# Antibody substitutions against a Helicobacter DUF493 protein

The target is a DUF493 domain-containing protein from Helicobacter: MQTLEGKPQIDYPTQWEYRLIGSQREALLALIEEVIEHPSVIKDGQQSSGGKFVSVIVQTLVQDEAERDRIFMRFKQSSVVNLVL

The starting antibody Fv, with heavy chain (HC) and light chain (LC) each numbered sequentially: VH: QVQLQQSGSEMARPGASVKLPCKASGDTFTRYLIHWVKQRHGHGPEWIGNIDPKNGNTNYAEKFKNKVTLTVDRSSRTVYMHLSRLTSEDSAVYYCTRQEYFEFGSYWGQGTSLTVSS VL: DILMTQTPLSLPVSLGDQASISCRSSQNIVSRYYISSLEWYLQRPGQSPKLLIYKKSRRASGVPDRFSGSGSGTDFTLKISRVEAEDLGIYYCFQNNPVINTFGGGTKLEIK

Modelled complex:
Amino acid sequence: MQTLEGKPQIDYPTQWEYRLIGSQREALLALIEEVIEHPSVIKDGQQSSGGKFVSVIVQTLVQDEAERDRIFMRFKQSSVVNLVL
Amino acid sequence: QVQLQQSGSEMARPGASVKLPCKASGDTFTRYLIHWVKQRHGHGPEWIGNIDPKNGNTNYAEKFKNKVTLTVDRSSRTVYMHLSRLTSEDSAVYYCTRQEYFEFGSYWGQGTSLTVSS
Amino acid sequence: DILMTQTPLSLPVSLGDQASISCRSSQNIVSRYYISSLEWYLQRPGQSPKLLIYKKSRRASGVPDRFSGSGSGTDFTLKISRVEAEDLGIYYCFQNNPVINTFGGGTKLEIK
């Protein structure tokens, strides 16, 4: 019943956090609304030195691992995102 | 299949307190938010607040934060809404809901009719 | 709190009419703090509200395609292309996020 061999056991649904780094806050927020199905909390992350990049943190419910990973990939593949964590 | 069971009617006097239960059936009780909604006769619904049954964290609408306390008993799969310092304005039907995903009221309790009178 | 203001308060119609109901939020539902779902509910007498629309424009399961939602920012609209008798009742917009939730004041859709 356990999946301890390299995977933590996560009970879904669960809250999950994504950190999006890009150059335009409004574009990041629009992407989040497009990608995230569930109502969510937003936090500001740290701005890069020199002000070139901004960071937005979204906390959202994910119903299973497939949704968690699909959201990550959609963020990663977007042209407005330089890095997703 | 989830059902949210509430008491049908409750009576209380002004100045008293009351504790309204919302008991969930099913095996995923702690994984979803439970919300409470007040609806007075002839009025629209008002969101009161929510509780995360996993950790007990709560949020309240400003109007209710000094009137209402939400608690959870995980062993009985029951959320409680505590109302204090009752007045006639607290007479209403109180619903609990379970929000599974985006849908605020994926399941609704049948409501508890609270009557506050002397 | 995020306030939700609906207009009109009452909307008299004949069956078969188009109907349009507006909702305005006191702040953008996509903000530095929240990504909210803008929802529409219909409540009939003696019943709990039933979900029609979520995320501004997506129809809930089983909701006829004569219902449509639109809007962005702070301004949102529910349209009914051909009102049927089962559509009569009070419509509420609703702002849903994990921390703050708010119903609008309601719009009663009724026969002229």
């Amino acid at each position: 019943m356990q999946t301890l061999e390299g995977k933590p056991q996560i009970d879904y649904p669960t809250q999950w956090e994504y950190r999006l780094i890009g150059s335009q806050r409004e574009a990041l927020l629009a992407l989040i609304e497009e990608v995230i199905e569930h109502p969510s909390v937003i936090k500001d992350g740290q701005q890069s030195s020199g002000g070139k990049f901004v960071s937005v943190i979204v906390q959202t419910l994910v119903q299973d691992e497939a949704e968690r990973d699909r959201i990550f990939m959609r963020f990663k593949q977007s042209s407005v995102v330089n890095l997703v964590l | 299949q989830v059902q949210l069971q509430q008491s049908g009617s409750e009576m209380a006097r002004p100045g008293a307190s009351v504790k309204l239960p919302c008991k969930a059936s099913g095996d995923t009780f702690t994984r979803y938010l439970i919300h409470w909604v007040k609806q007075r006769h002839g009025h629209g619904p008002e969101w009161i607040g929510n509780i995360d049954p996993k950790n007990g964290n709560t949020n309240y609408a400003e109007k209710f934060k000094n009137k209402v306390t939400l608690t959870v008993d995980r062993s009985s799969r029951t959320v409680y809404m505590h109302l204090s310092r009752l007045t006639s304005e607290d007479s209403a039907v109180y619903y609990c809901t379970r929000q599974e995903y985006f849908e605020f009221g994926s399941y609704w309790g049948q409501g508890t009719s609270l009557t506050v009178s002397s | 709190d995020i306030l939700m203001t609906q207009t009109p308060l009452s909307l008299p119609v004949s069956l078969g009419d188009q109907a349009s109901i507006s909702c305005r939020s006191s702040q953008n539902i996509v903000s530095r703090y929240y990504i909210s779902s803008l929802e529409w509910y219909l409540q009939r007498p003696g019943q709990s509200p039933k979900l029609l629309i979520y995320k501004k424009s997506r129809r809930a399961s089983g909701v006829p395609d004569r219902f449509s939602g639109s809007g962005s920012g702070t301004d949102f609209t529910l349209k009914i292309s051909r009102v049927e008798a089962e559509d009569l009742g009070i419509y509420y917009c609703f702002q849903n996020n994990p921390v703050i939730n708010t119903f609008g004041g309601g719009t009663k859709l009724e026969i002229k």

All structures and binding outcomes here are computed predictions, not laboratory measurements.

## 1. HC F102K

HC F102, in CDR-H3, only grazes target E37, H38 and P39. Is F102K likely to make the binder stickier?

Yes, likely stickier, and it becomes the running best. The lysine forms a salt bridge with target E37, while HC Y101 gains hydrogen bonds to target H38 and E67. A positive charge probably suits this acidic spot.

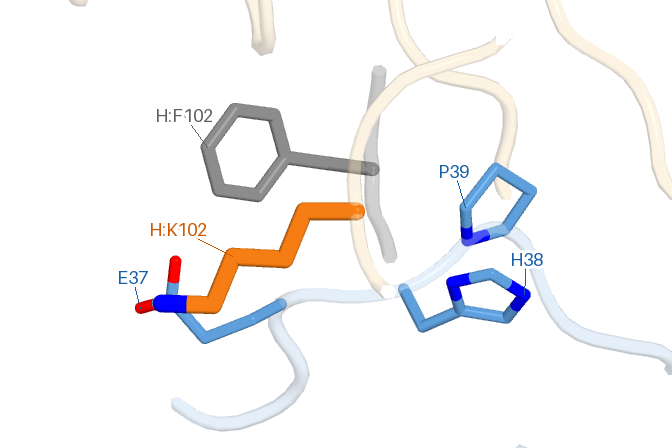
HC F102K beside target E37, H38 and P39, with the old side chain gray, the new one orange and target residues blue. The close-ups each come from a single predicted structure, whose polar contacts are dashed; the text follows the consensus of the predictions, so the two can differ.

## 2. HC K102H

HC K102 lies against target E37 and pairs with its charge. Does K102H weaken or strengthen the predicted grip?

It weakens it, so lysine stays. Histidine, shorter and mostly neutral, makes little contact and no salt bridge, which may explain the decline. LC K55 also loses its hydrogen bond to the backbone of target E33.

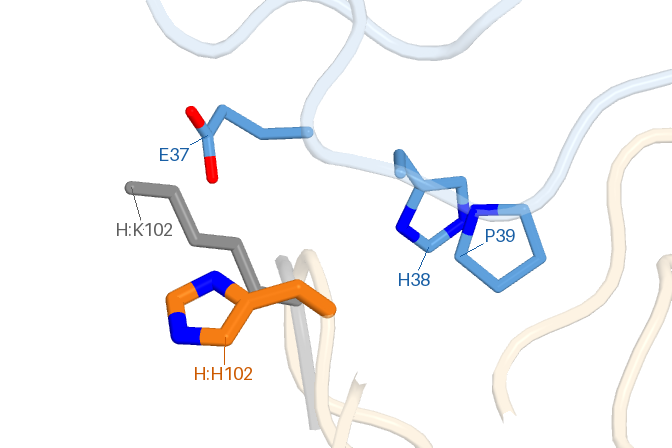
HC K102H with target E37, H38 and P39.

## 3. LC R32L/Y34I/N96R

In CDR-L1, LC R32 forms a salt bridge with target D44 but lies near the like-charged target R25, and LC Y34 brushes target S40 to I42. LC N96 rests on target P39. With R32L/Y34I/N96R, would the binder be expected to hold more firmly?

No, less firmly, and the variant is dropped. LC L32 trades the salt bridge for a backbone hydrogen bond to target R25, while the other two contacts change little. The lost charge is a plausible cause, though not an isolated one.

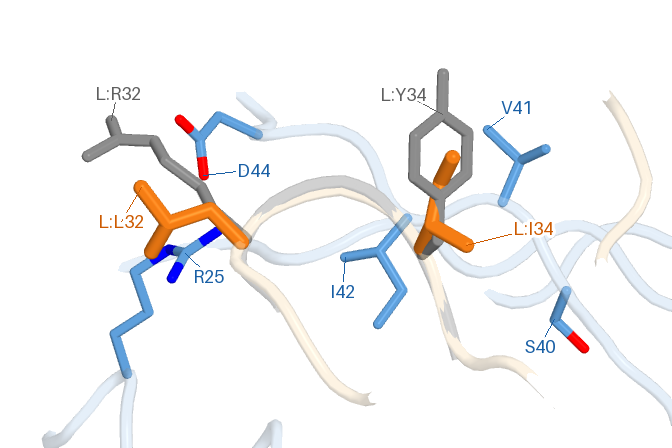
LC R32L/Y34I with target R25, S40, V41, I42 and D44.

## 4. LC S31N/I35D/R58Y

LC S31 skims target L29 and I42. LC I35 nestles against target I32, E33 and I42, with a backbone bond to S40, and LC R58 pairs with target E37. Does S31N/I35D/R58Y leave predicted affinity intact?

No, it drops sharply, and the running best stands. The complex cannot be modelled reliably. An aspartate among hydrophobic residues and beside a glutamate looks costly, as does losing a salt bridge, but these effects cannot be separated.

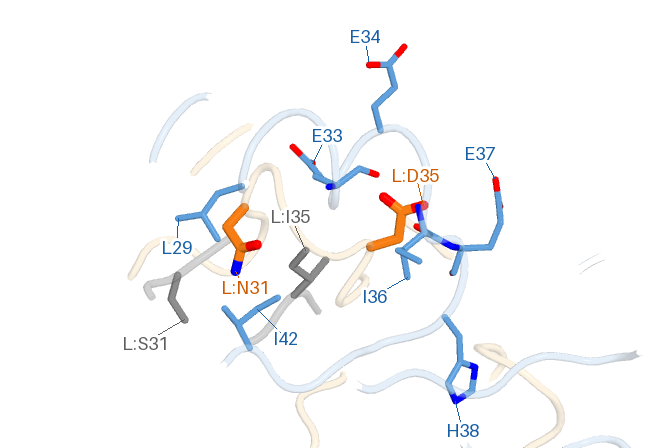
LC I35D/S31N laid onto the earlier design's pose, near target L29, E33, E37 and I42.

## 5. LC I35L

LC I35 sits between a target helix (I32, E33) and strand (S40, I42). Is I35L predicted to give a better, worse or equivalent binder?

A far better binder, and the new running best. Leucine keeps the backbone bond to target S40 and packs against E33 and I36. Its different branching may fit more comfortably, but the contacts do not explain so large a gain. HC K102 even loses its salt bridge, and HC Y101 its bond to target H38.

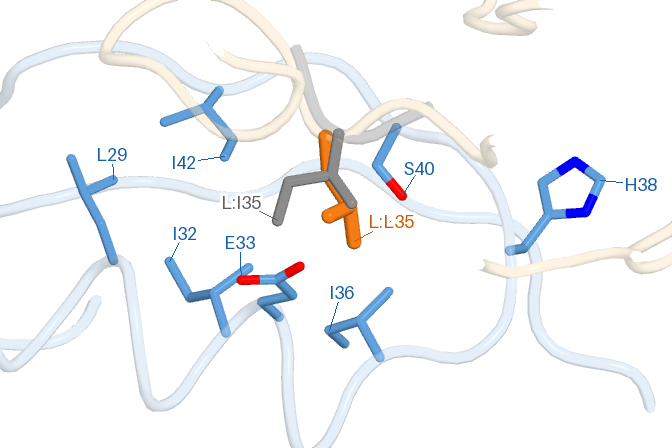
LC I35L among target I32, E33, I36, S40 and I42.

## 6. HC Y32W with LC R32L/S37G

HC Y32 rests on target P13, LC R32 pairs with target D44, and LC S37 touches target P39. Is HC Y32W with LC R32L/S37G likely to make the binder stickier?

No, likely less sticky, so none is kept. The tryptophan and glycine make little contact, and leucine packs against target R25, L29 and D44 without a salt bridge. Elsewhere, HC Y101 and LC L35 gain contacts while HC R31 and LC K55 lose hydrogen bonds. No one substitution can be blamed.

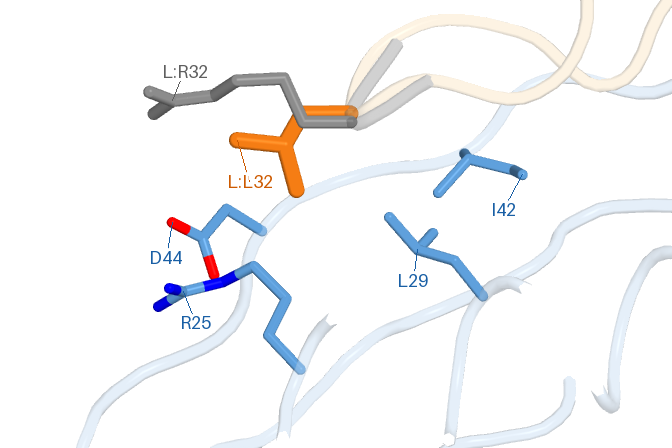
LC R32L with target R25, L29, I42 and D44.

## 7. HC R31D with LC S37L/R58K

HC R31 touches target P13 and hydrogen-bonds to the backbone of target Y12. LC S37 meets target P39, and LC R58 pairs with target E37. Does HC R31D with LC S37L/R58K weaken or strengthen the modelled grip?

It strengthens it, and all three enter the running best. The aspartate keeps only the P13 contact, the leucine covers target H38 and P39, and the lysine preserves the salt bridge. HC Y101 regains its H38 bond and packs against target L61, while LC Y34 meets target V41. Fuller packing may be responsible, but the credit cannot be divided.

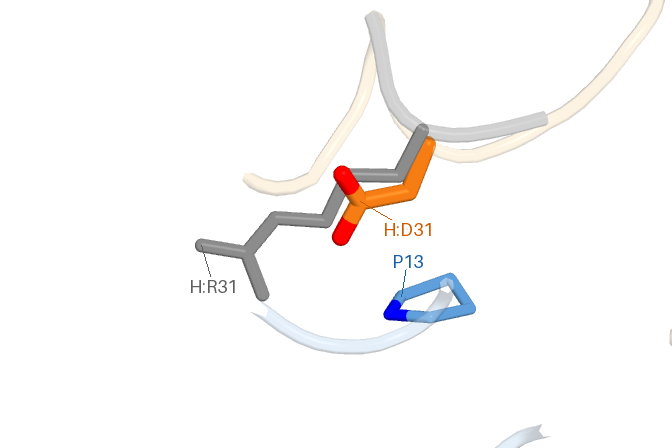
HC R31D beside target P13, with the old binder laid onto the new pose.

## 8. HC Y101E

HC Y101 contacts target E37, H38, L61, V62, Q63 and E67. Its backbone hydrogen-bonds to H38, and its side chain to E67 and the L61 backbone. With Y101E, would the binder be expected to hold more firmly?

No, less firmly, and tyrosine stays. Glutamate keeps just the H38 bond and packing against Q63. It probably cannot replace the ring's broad surface or its hydrogen-bond-donating hydroxyl.

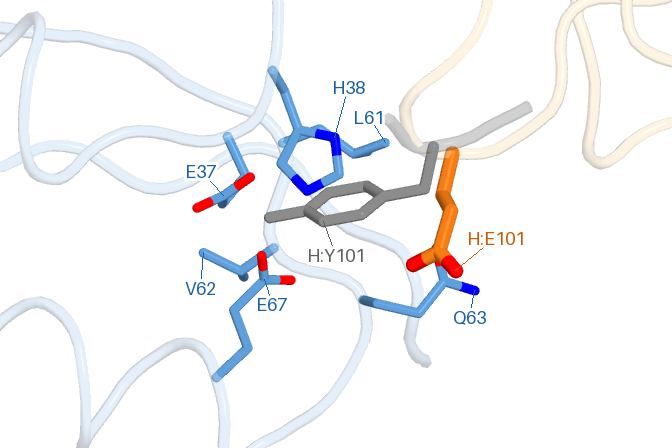
HC Y101E with target E37, H38, L61, V62, Q63 and E67.

## 9. HC Y101D

The same tyrosine reaches from target H38 across to E67. Does HC Y101D leave predicted affinity intact?

No, it drops, and the variant is set aside. Aspartate retains the same contacts as glutamate and puts a negative charge near target E67. Repulsion may add to the cost of losing the ring.

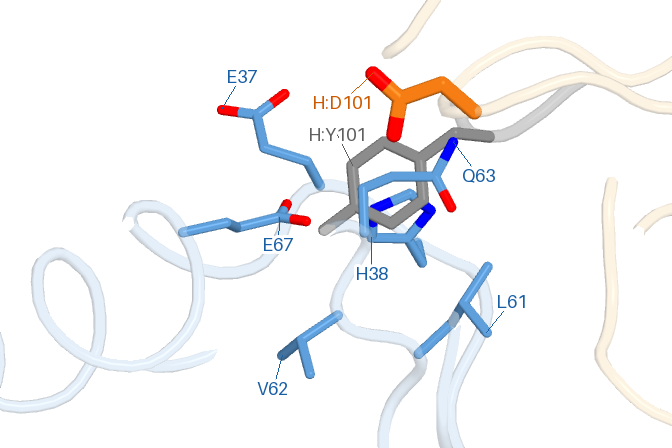
HC Y101D with target E37, H38, L61, V62, Q63 and E67.

## 10. HC Y101V

HC Y101 offers the target both nonpolar packing and hydrogen bonds. Is Y101V predicted to be better, worse or equivalent?

Worse, so the running best is unchanged. Valine packs only against target L61, and HC K102 loses its contact with target E37. Since a neutral replacement also falls short, tyrosine's size and hydrogen bonding probably matter beyond simply avoiding negative charge.

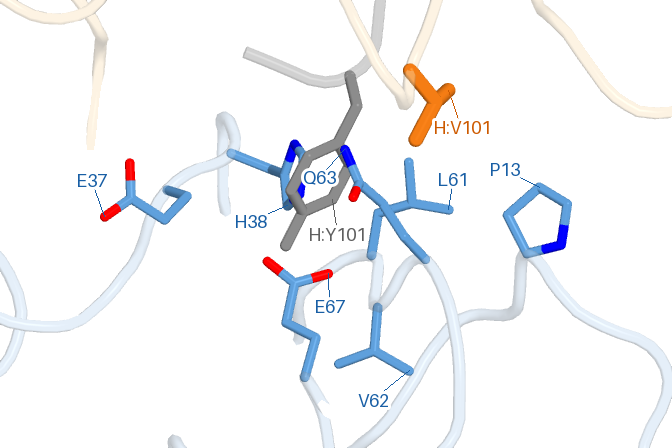
HC Y101V with target residues including H38, L61, Q63 and E67.

## 11. LC R32K

LC R32 forms a salt bridge with target D44. Is R32K likely to make the binder stickier?

No, likely unchanged, and arginine is retained. Lysine only brushes target I42, K43 and D44. A nearby positive charge may be enough, even without a direct salt bridge.

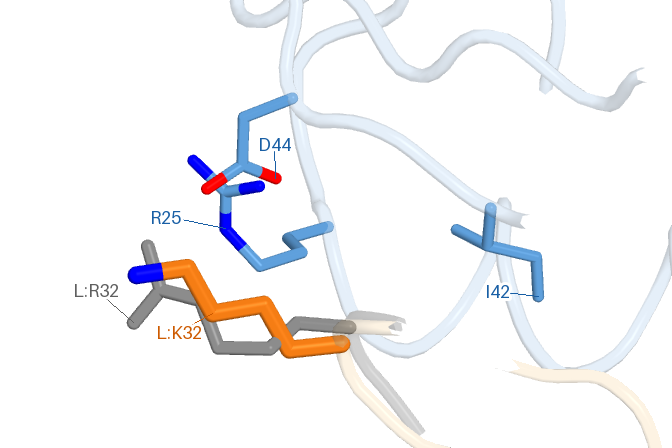
LC R32K with target R25, I42 and D44.

## 12. HC K102F

HC K102 now lies against target E37 without a salt bridge. Does K102F, restoring the starting residue, weaken or strengthen the predicted grip?

It weakens it greatly, so lysine remains. Phenylalanine packs against target E37 and H38, so lost contact is not the explanation. As with histidine, the likely problem is removing positive charge from beside an acidic residue.

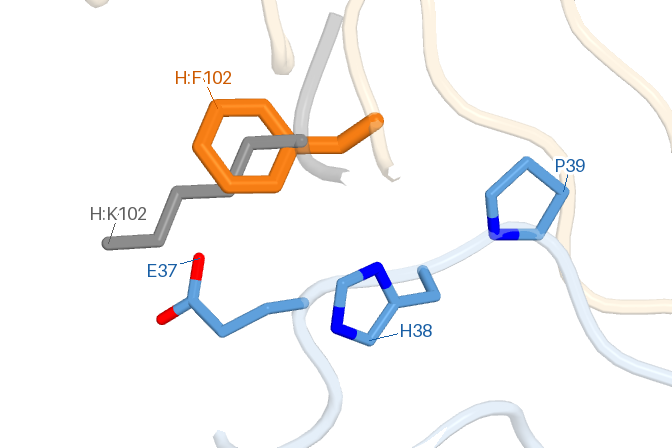
HC K102F with target E37, H38 and P39.

## 13. LC V30M

LC V30 rests on L29 and E33 of the target helix. With V30M, would the binder be expected to hold more firmly?

No, about as firmly as before, and valine stays. Methionine also reaches target I32 and I42, but the added packing may be offset by the cost of ordering a flexible side chain.

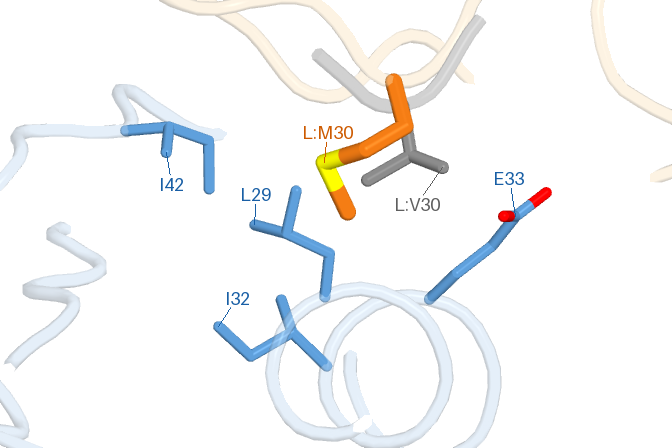
LC V30M with target L29, I32, E33 and I42.

## 14. LC Y34F/L35Y/P98Y

LC Y34 touches target V41, LC L35 fits against target I32, E33 and I36, and LC P98, in CDR-L3, covers target P39 to V41. Does Y34F/L35Y/P98Y leave predicted affinity intact?

No, it falls steeply, and all three are discarded. No dependable bound structure emerges. Two bulky tyrosines may crowd close-fitting sites, and losing proline may loosen the loop, but neither effect is tested alone.

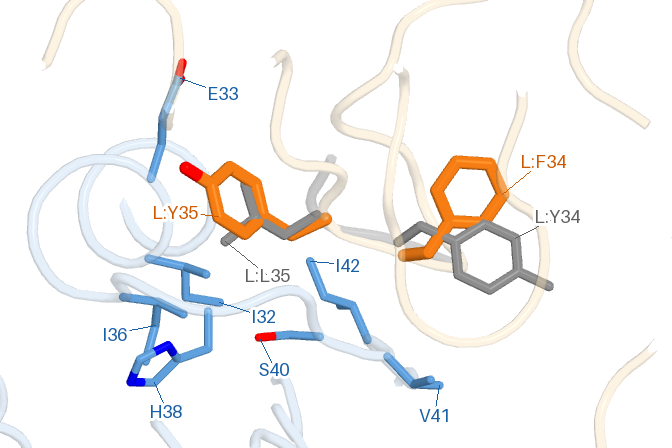
LC L35Y/Y34F with target residues including I32, E33, I36, S40 and V41.

## 15. LC K55Y

LC K55, in CDR-L2, hydrogen-bonds to the backbone of target E34 and I36. Is K55Y predicted to be better, worse or equivalent?

Far worse, and lysine is kept. The variant's placement on the target is uncertain. Lysine's charged tip probably suits the carbonyl oxygens at the end of the target helix, a role a rigid, neutral ring would fill poorly.

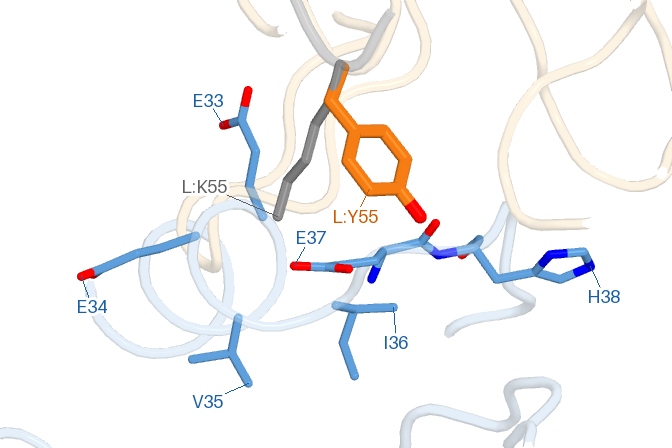
LC K55Y laid onto the earlier design's pose, beside target E33 to H38.

## 16. LC R32Y

LC R32 still pairs with target D44. Is R32Y likely to make the binder stickier?

No, likely far less sticky, so arginine stays. Tyrosine packs against target R25 instead, and LC Y34 loses its contact with target V41. Lysine is tolerated here, while tyrosine and both leucine-containing variants fare worse, which suggests that positive charge matters.

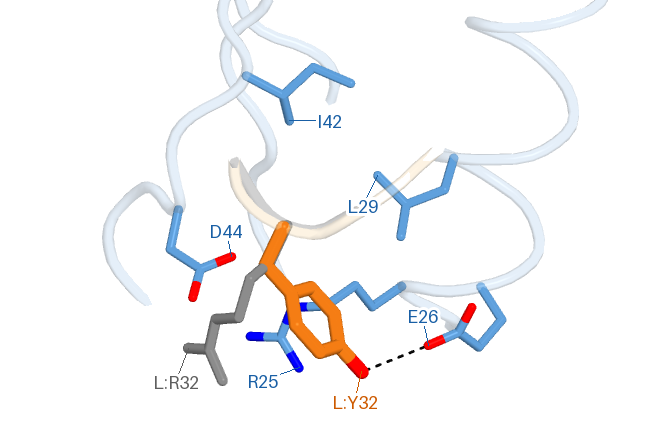
LC R32Y with target R25, E26, L29, I42 and D44.

## What the target wants from a binder

The best design is variant 7, carrying HC R31D/F102K and LC I35L/S37L/R58K. It has a confidently modelled interface and is predicted to bind far better than the start.

Its sequence is: VH: QVQLQQSGSEMARPGASVKLPCKASGDTFTDYLIHWVKQRHGHGPEWIGNIDPKNGNTNYAEKFKNKVTLTVDRSSRTVYMHLSRLTSEDSAVYYCTRQEYKEFGSYWGQGTSLTVSS VL: DILMTQTPLSLPVSLGDQASISCRSSQNIVSRYYLSLLEWYLQRPGQSPKLLIYKKSKRASGVPDRFSGSGSGTDFTLKISRVEAEDLGIYYCFQNNPVINTFGGGTKLEIK

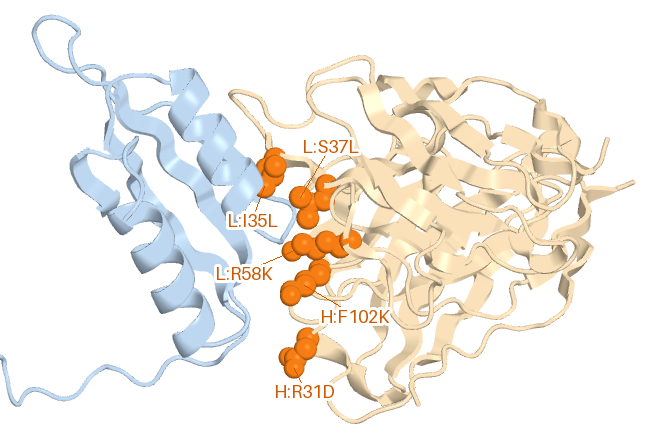
The final complex, with the target pale blue, the binder pale orange and side chains that differ from the start as orange spheres.

The predictions favor positive side chains facing the target's acidic residues: HC K102 and LC K58 at E37, LC K56 at E33, and arginine or lysine at LC 32 near D44. They also favor LC K55 against the backbone of target E34 and I36.

For packing, they favor leucine at LC 35, against the target helix, and tyrosine at HC 101, spanning target H38, L61 and E67. In the final model, the backbones of LC Y33 and L35 bond to the target strand at I42 and S40, while LC L37, N96 and P98 surround target P39.

They disfavor aromatic replacements at HC 102, LC 32 and LC 55, and acidic or small side chains at HC 101. Aspartate or tyrosine at LC 35 also looks risky, though each appears only alongside other substitutions.